The target was ferrous iron transport protein A from Rhodospirillales: MVSNDLSGIAGESLFPLSTAVAGDRLVISALDAGKGLGRRLADLGLPIGTEIEVVHRQHGGRLVVARDASRVALGASMTRKIMVRRSNGAGTGETTE

The starting design was a 90-residue minibinder: GTLKISKEQFYDLLEFLPYFYNDSKKSKKPIKYRILGDNFTVDVEIDKDNTLKLKIKSDNGKLELEVTFKDGVIIRIKKKGKKLNIEVVN

Predicted structure:
Amino acid sequence: MVSNDLSGIAGESLFPLSTAVAGDRLVISALDAGKGLGRRLADLGLPIGTEIEVVHRQHGGRLVVARDASRVALGASMTRKIMVRRSNGAGTGETTE
Amino acid sequence: GTLKISKEQFYDLLEFLPYFYNDSKKSKKPIKYRILGDNFTVDVEIDKDNTLKLKIKSDNGKLELEVTFKDGVIIRIKKKGKKLNIEVVN
Repeated sequence: MVSNDLSGIAGESLFPLSTAVAGDRLVISALDAGKGLGRRLADLGLPIGTEIEVVHRQHGGRLVVARDASRVALGASMTRKIMVRRSNGAGTGETTE
Repeated sequence: GTLKISKEQFYDLLEFLPYFYNDSKKSKKPIKYRILGDNFTVDVEIDKDNTLKLKIKSDNGKLELEVTFKDGVIIRIKKKGKKLNIEVVN
């Protein structure tokens, strides 16, 4: 029980998108980068506050994220700069098929 | 103008495209595919006849390159903007 307290709210802490795995449902929360990345993400339909799903992961933190009928591939340099948190977990009906 | 693409980003492009192609074959709905590079964005369009179009746009929107593939072979290259150069850098 006590050891679980150290990890009990892991979904609320910010972490780099580069460490996410396929199937993760995440909210874009902050950018650890200079100006301009936020505008570029917003132009792609991924502004801060957007819920995304990681649908594909390659080595080195390269990811494809999804929102609705949109897929955006992100290289490792980008995924290190995008800070996310886990979605609030209300929709845990995801199947493992 | 010159569009600079790192070698890492160039290889990322090559690795993401097969995933997009396979994903598009499984979907009955149109899916918008994009790749976000350091100073460019790629719009990827996949047609039903195995045609893949890459529209590569610089961040400032002044340089565009369109490359069309069919069955893994480049069949068309179109440039938009004068004196477009593409340089792969380390």

All structures and binding effects here were inferred by computation, not observed in experiments.

The binder's second strand paired with the target strand carrying Arg71 and Ala73, forming the backbone hydrogen bonds of a shared sheet. On one side, the binder's first helix laid Phe16, Tyr19 and Phe20 around target Val64, while its Asp12, Glu15 and Asp23 met target Arg62 and Arg71. On the other, binder Leu36 and nearby loops faced the target's helical residues Arg40, Leu44 and Met78.

Our calculations indicated that the first candidate, F40L/D59S, was neutral toward complex formation. Binder position 40, in the third strand, held target Arg40 through its backbone, which leucine could do equally well. Serine in the loop at 59 gave up a salt bridge to that arginine, but new contacts, including a salt bridge from binder Asp38 to target Lys81, may have compensated.

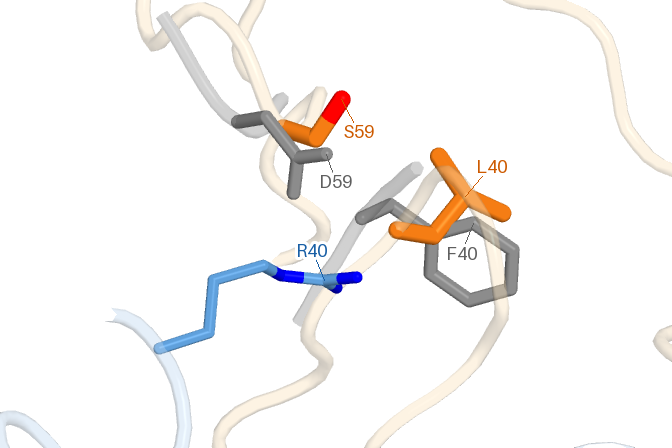
F40L/D59S near target Arg40, with old side chains in gray, new ones in orange and target residues in blue. Throughout, dashed lines are the polar contacts of just the one model drawn; the description keeps to bonds found in a majority of the models.

Predicted engagement of the target by the K32R/L36I variant persisted essentially unchanged. Both positions lay in the pairing strand and kept their backbone hydrogen bonds. Binder Arg32 added contact with target Ser70, while the β-branched Ile36 traded target Arg40 and Met78 for Val72, staying against Leu44 and Leu74.

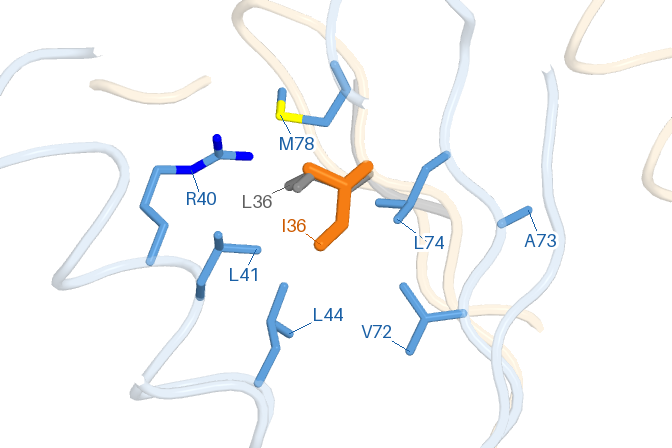
L36I among target Arg40, Leu44, Val72, Leu74 and Met78.

Modelled binding strength for E8V/L36M seemed level with the running best. Helix position 8 had no lasting contact with the target as either residue. The flexible Met36 kept leucine's partners and also reached target Leu37 and Leu41, so a wider hydrophobic footprint did not ensure a better result.

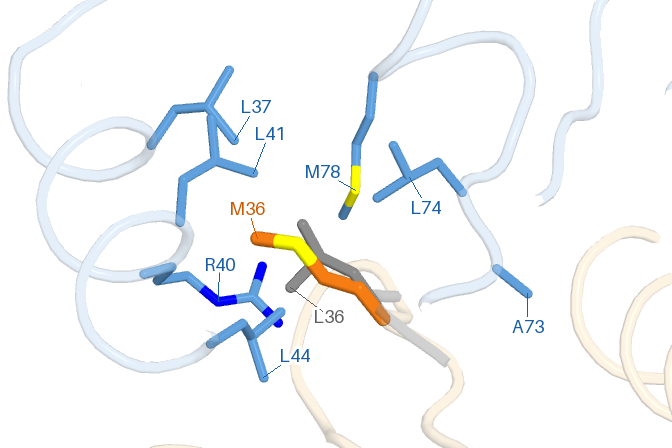
L36M among target Leu37, Leu41, Leu44, Leu74 and Met78.

In our calculations, F16H/K32D neither favored nor disfavored the complex. Binder Phe16 had spanned target Gln58, Arg62, Val64, Ala73 and Leu74, whereas the smaller, more polar histidine retained only Ala73. The contacts did not explain why this cost so little. Binder Asp32 preserved the strand pairing despite its reversed charge, as suits a position that binds through its backbone.

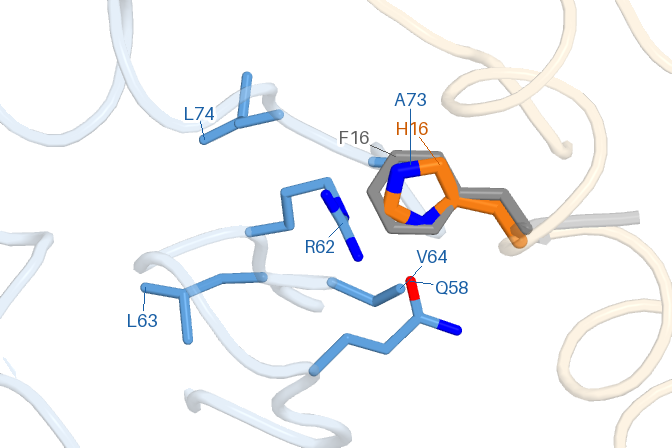
F16H beside target Gln58, Arg62, Val64, Ala73 and Leu74.

For F16I/R34Q, computed engagement stayed about the same. Binder Ile16 touched only target Val64. In the pairing strand, Gln34 lost the arginine's side-chain contact and hydrogen bond with target Leu44 but kept the backbone bonds to Arg71 and Ala73. Neither original side chain appeared indispensable.

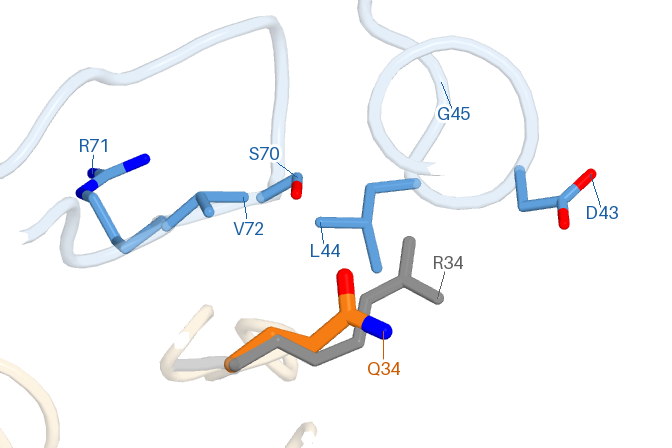
R34Q near target Leu44, Arg71 and Val72.

Predicted binding strength for R34I/L36F also matched the running best, still the starting design. Binder Ile34 replaced a hydrogen bond to target Leu44 with purely nonpolar contact against Leu44 and Val72. Phe36 reached target Leu37 and Leu41, as methionine had, suggesting that this patch accepted hydrophobic groups of quite different shapes.

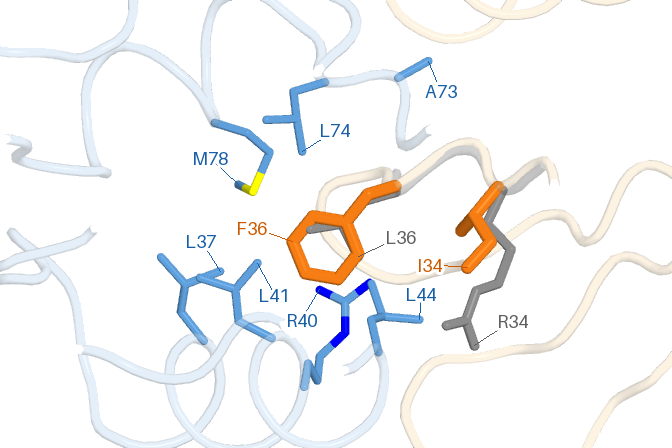
R34I/L36F with target Leu37, Leu41, Leu44, Leu74 and Met78.

The calculations indicated that D38N/N39S, in the loop after the pairing strand, was neutral. Binder Asn38 lost the aspartate's hydrogen bond to target Ser77 but kept its backbone bond to Arg40. Position 39 only grazed that arginine before and after, so little of the interface changed.

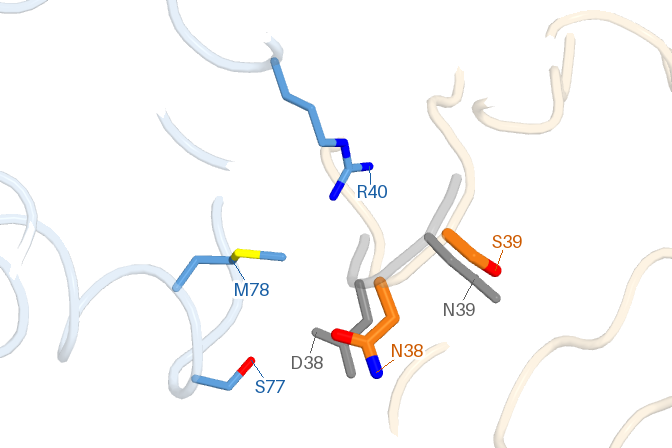
D38N/N39S near target Arg40, Ser77 and Met78.

Engagement by the Y11N/Y33F variant waned sharply in the prediction. Helix position 11 stayed off the target. In the pairing strand, Phe33 lacked only tyrosine's hydroxyl, still lay against target Arg71 and added Val64. Nearby, however, binder Phe20 lost target Val64 and binder Ile31 lost Ala69, while binder Glu15 lost its salt bridge to Arg62. This candidate alone could not show which substitution was responsible.

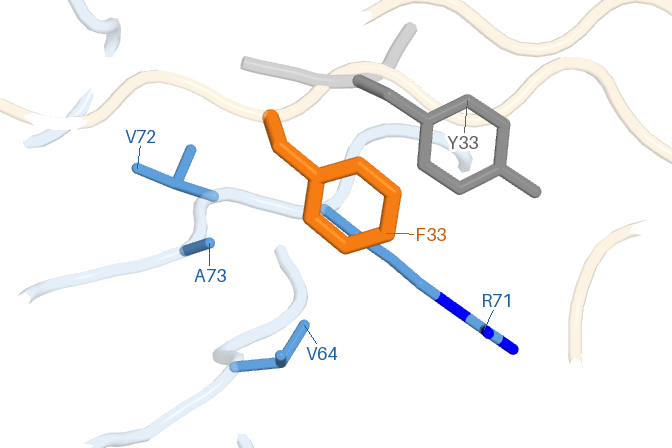
Y33F beside target Val64, Arg71, Val72 and Ala73.

Binding strength for R34S/G37M was predicted to be higher than for the running best, and both substitutions were carried forward. Binder Ser34 kept the strand pairing while giving up target Leu44, and Met37 kept glycine's backbone bond to Arg40. Binder Leu36, Asp38 and Thr41 gained interactions with target Leu41, Lys81 and Arg40, respectively, while binder Glu15 and Asp59 lost their salt bridges. The same gains had accompanied the neutral F40L/D59S, so they were not a full explanation. Replacing glycine may have steadied the strand, but the two substitutions were never separated.

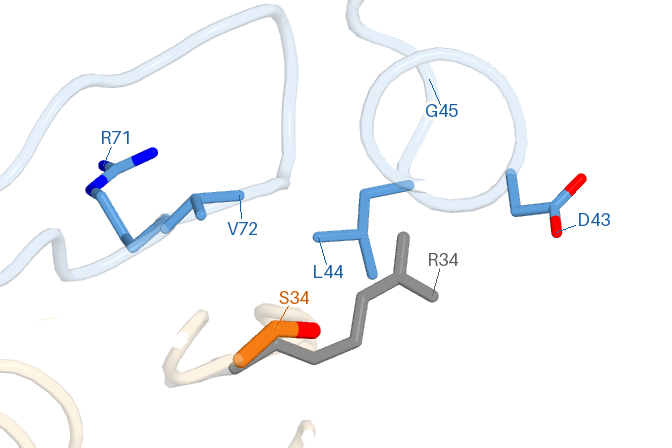
R34S near target Leu44, Arg71 and Val72.

Our calculations indicated that Y33F/G81T strongly disfavored complex formation. Binder loop position 81 stayed away from the target, and Phe33 still met target Arg71. Yet binder Ile31 lost target Ala69 and Arg71, and binder Lys32 lost its backbone bond to Ala69. That end of the shared sheet seemed to loosen, and new helix contacts with target Ala76 and Arg80 did not make up for it.

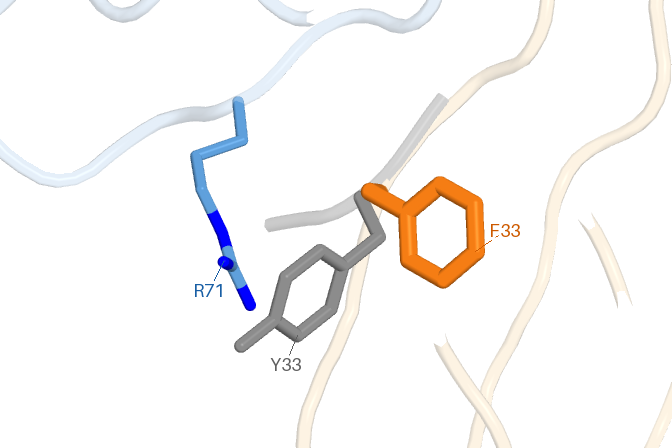
Y33F beside target Arg71.

With Y11N/K83G, predicted engagement intensified, and this candidate became the running best. Binder Asn11 merely brushed target Arg62, loop position 83 made no contact, and binder Asp59 left target Arg40. These contacts did not account for the gain, which may have involved the binder's own fold. Y11N was at least compatible with improvement, which pointed to Y33F in their earlier pairing.

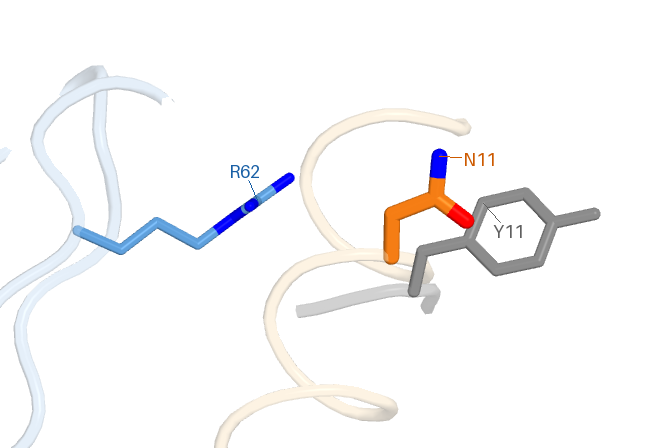
Y11N near target Arg62.

Modelled binding strength for Y33F/L63N seemed far lower than for the running best. Binder position 63, in the fifth strand, did not touch the target. Phe33 remained against target Arg71, but binder Ile31 lost that residue and Lys32 lost its backbone bonds to both Ala69 and Arg71. A new backbone bond farther along, from binder Leu36 to target Gly75, was evidently no substitute.

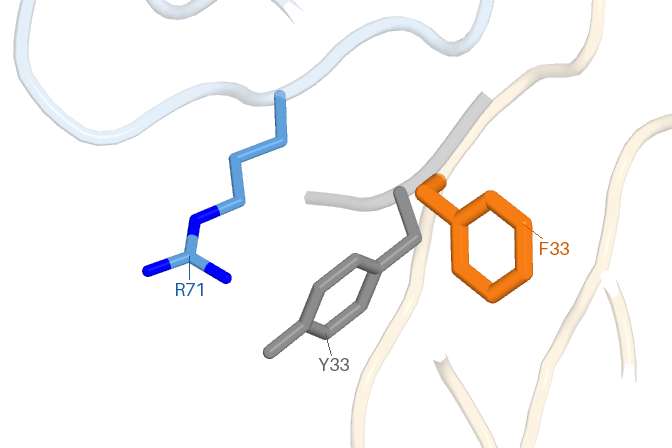
Y33F with target Arg71.

Y33F/D59E was calculated to disfavor the complex heavily. The longer binder Glu59 reached target Arg40, but Phe33 now only skimmed Arg71, and Ile31 and Lys32 let go as before. The tyrosine hydroxyl had shown no hydrogen bond to the target, so it may have acted indirectly, by holding this part of the binder in position.

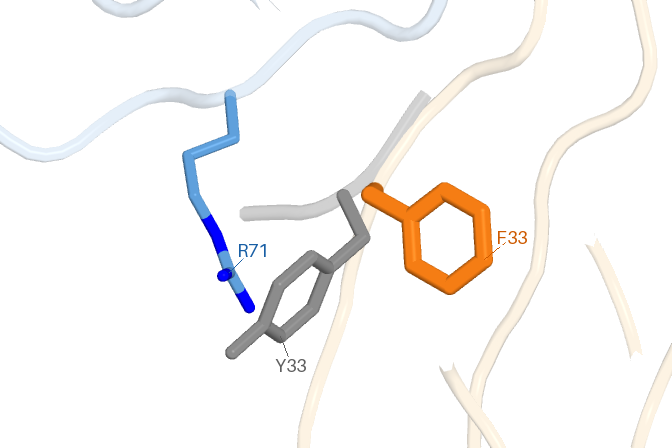
Y33F next to target Arg71.

Computed engagement by the D12F/E15M variant waned. In the first helix, Phe12 replaced a salt bridge to target Arg62 with nonpolar contact against Arg62, Leu74 and Gly75, while binder Phe16 lost the latter two. Met15 lost the hydrogen bond to target Gln58. This polar edge probably suited acidic side chains better, although the cost could not be divided between the substitutions.

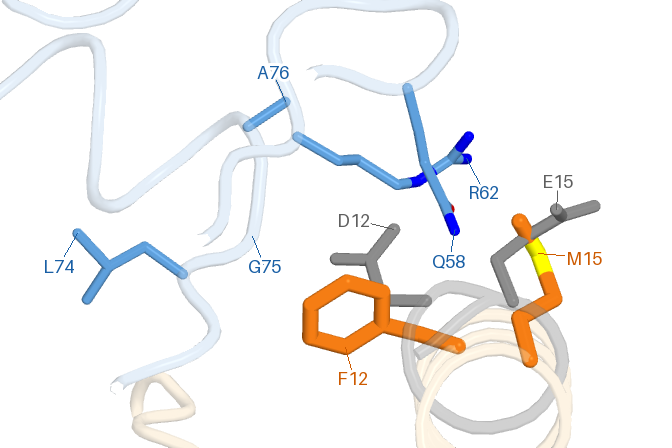
D12F/E15M near target Gln58, Arg62, Leu74 and Gly75.

Binding strength for E15D/T68I was predicted to fall below that of the running best. The shorter binder Asp15 kept the bond to target Gln58 and formed a salt bridge with Arg62, while position 68, in the fifth strand, remained off the interface. The contacts did not explain the decline, though aspartate generally stabilizes a helix less well than glutamate.

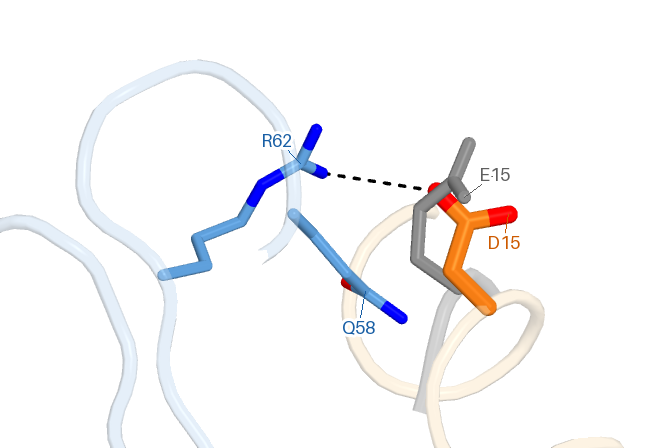
E15D near target Gln58 and Arg62.

Our calculations indicated that N50G/L84F disfavored complex formation. Both positions lay in binder loops clear of the target, yet binder Thr41 lost contact with target Leu44. Any effect was presumably indirect, perhaps through a more flexible loop or a bulkier residue disturbing the fold.

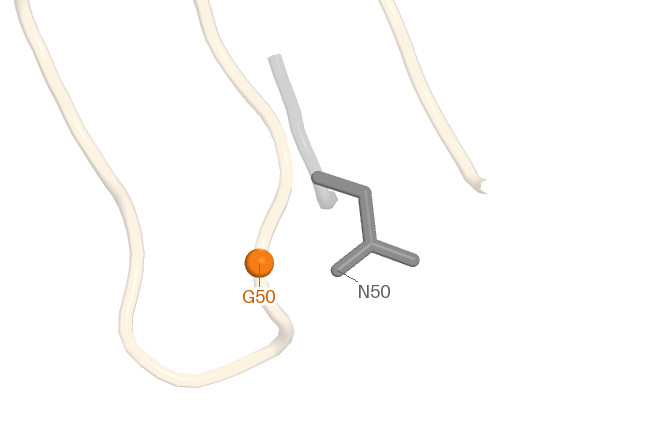
N50G, with the old binder laid onto the new pose and no target residue close enough to draw.

Predicted engagement by E15D/Y33F dropped steeply. Binder Asp15 again formed a salt bridge with target Arg62, and Phe33 stayed against Arg71, but binder Ile31 lost Arg71 and Lys32 lost its bond to Ala69. The decline exceeded that of E15D/T68I, consistent with Y33F being the larger liability.

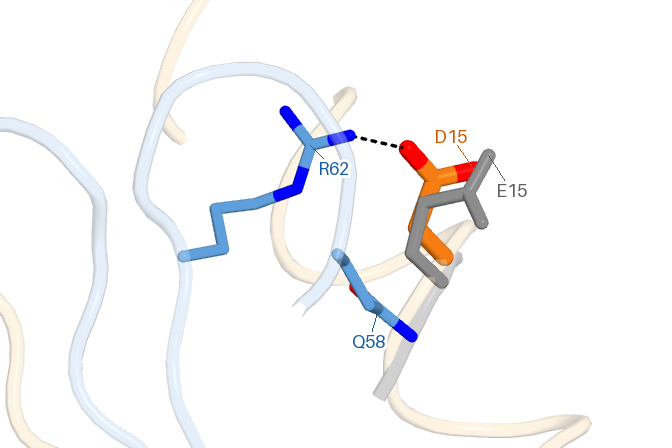
E15D beside target Gln58 and Arg62.

Modelled binding strength for D59E/N85R seemed level with the running best. Neither binder Glu59 nor Arg85, in the seventh strand, held any contact with the target, and a new salt bridge from binder Glu8 to target Arg62 brought no evident benefit. D59E was tolerated here, which again implicated Y33F in their earlier pairing.

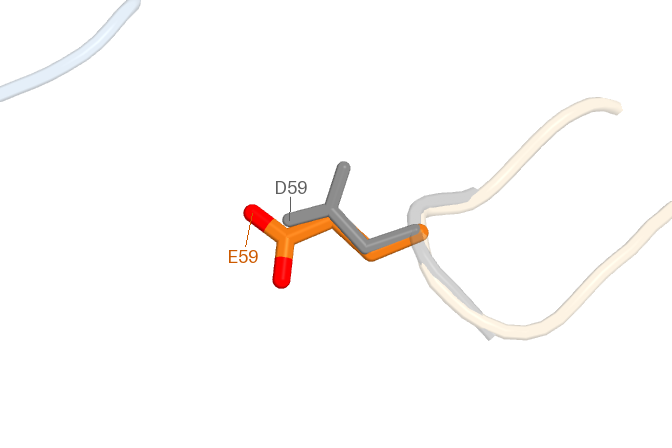
D59E, with no target residue close enough to draw.

The best design overall carried Y11N/R34S/G37M/K83G and was predicted to bind far better than the start, with a confidently modelled interface: GTLKISKEQFNDLLEFLPYFYNDSKKSKKPIKYSILMDNFTVDVEIDKDNTLKLKIKSDNGKLELEVTFKDGVIIRIKKKGKGLNIEVVN

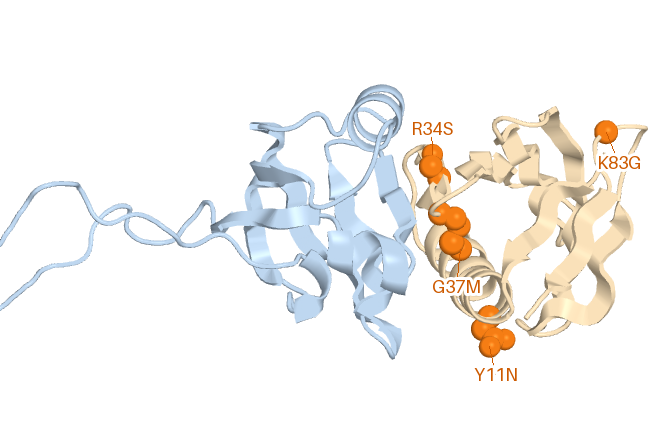
The final complex, with the target in pale blue, the binder in pale orange and side chains that differ from the start as orange spheres.

For this target, the predictions favored an intact shared sheet, with the backbones of binder positions 32, 34 and 36 paired to target Ala69, Arg71 and Ala73. Side chains at 32 and 34 could vary widely, and the best design had serine at 34 together with methionine at 37. Position 33 called for tyrosine. Phenylalanine was never tried there alone, but every candidate carrying it fared far worse and lost contacts at neighboring Ile31.

Binder position 36 suited a hydrophobic side chain against target Leu44 and Leu74, with no clear reward for extra bulk. The best design also kept aromatics at 16, 19 and 20 around target Val64, although 16 tolerated smaller residues. At the polar edges, the predictions favored keeping binder Asp12 and Glu15 near target Arg62 and Gln58, while the best design retained Asp23 against Arg71, Asp38 against Ser77 and Lys81, and hydrogen bonds to Arg40. They argued against removing the hydroxyl at 33, making 12 and 15 hydrophobic together, or assuming that an added salt bridge would help or that a distant substitution would be harmless.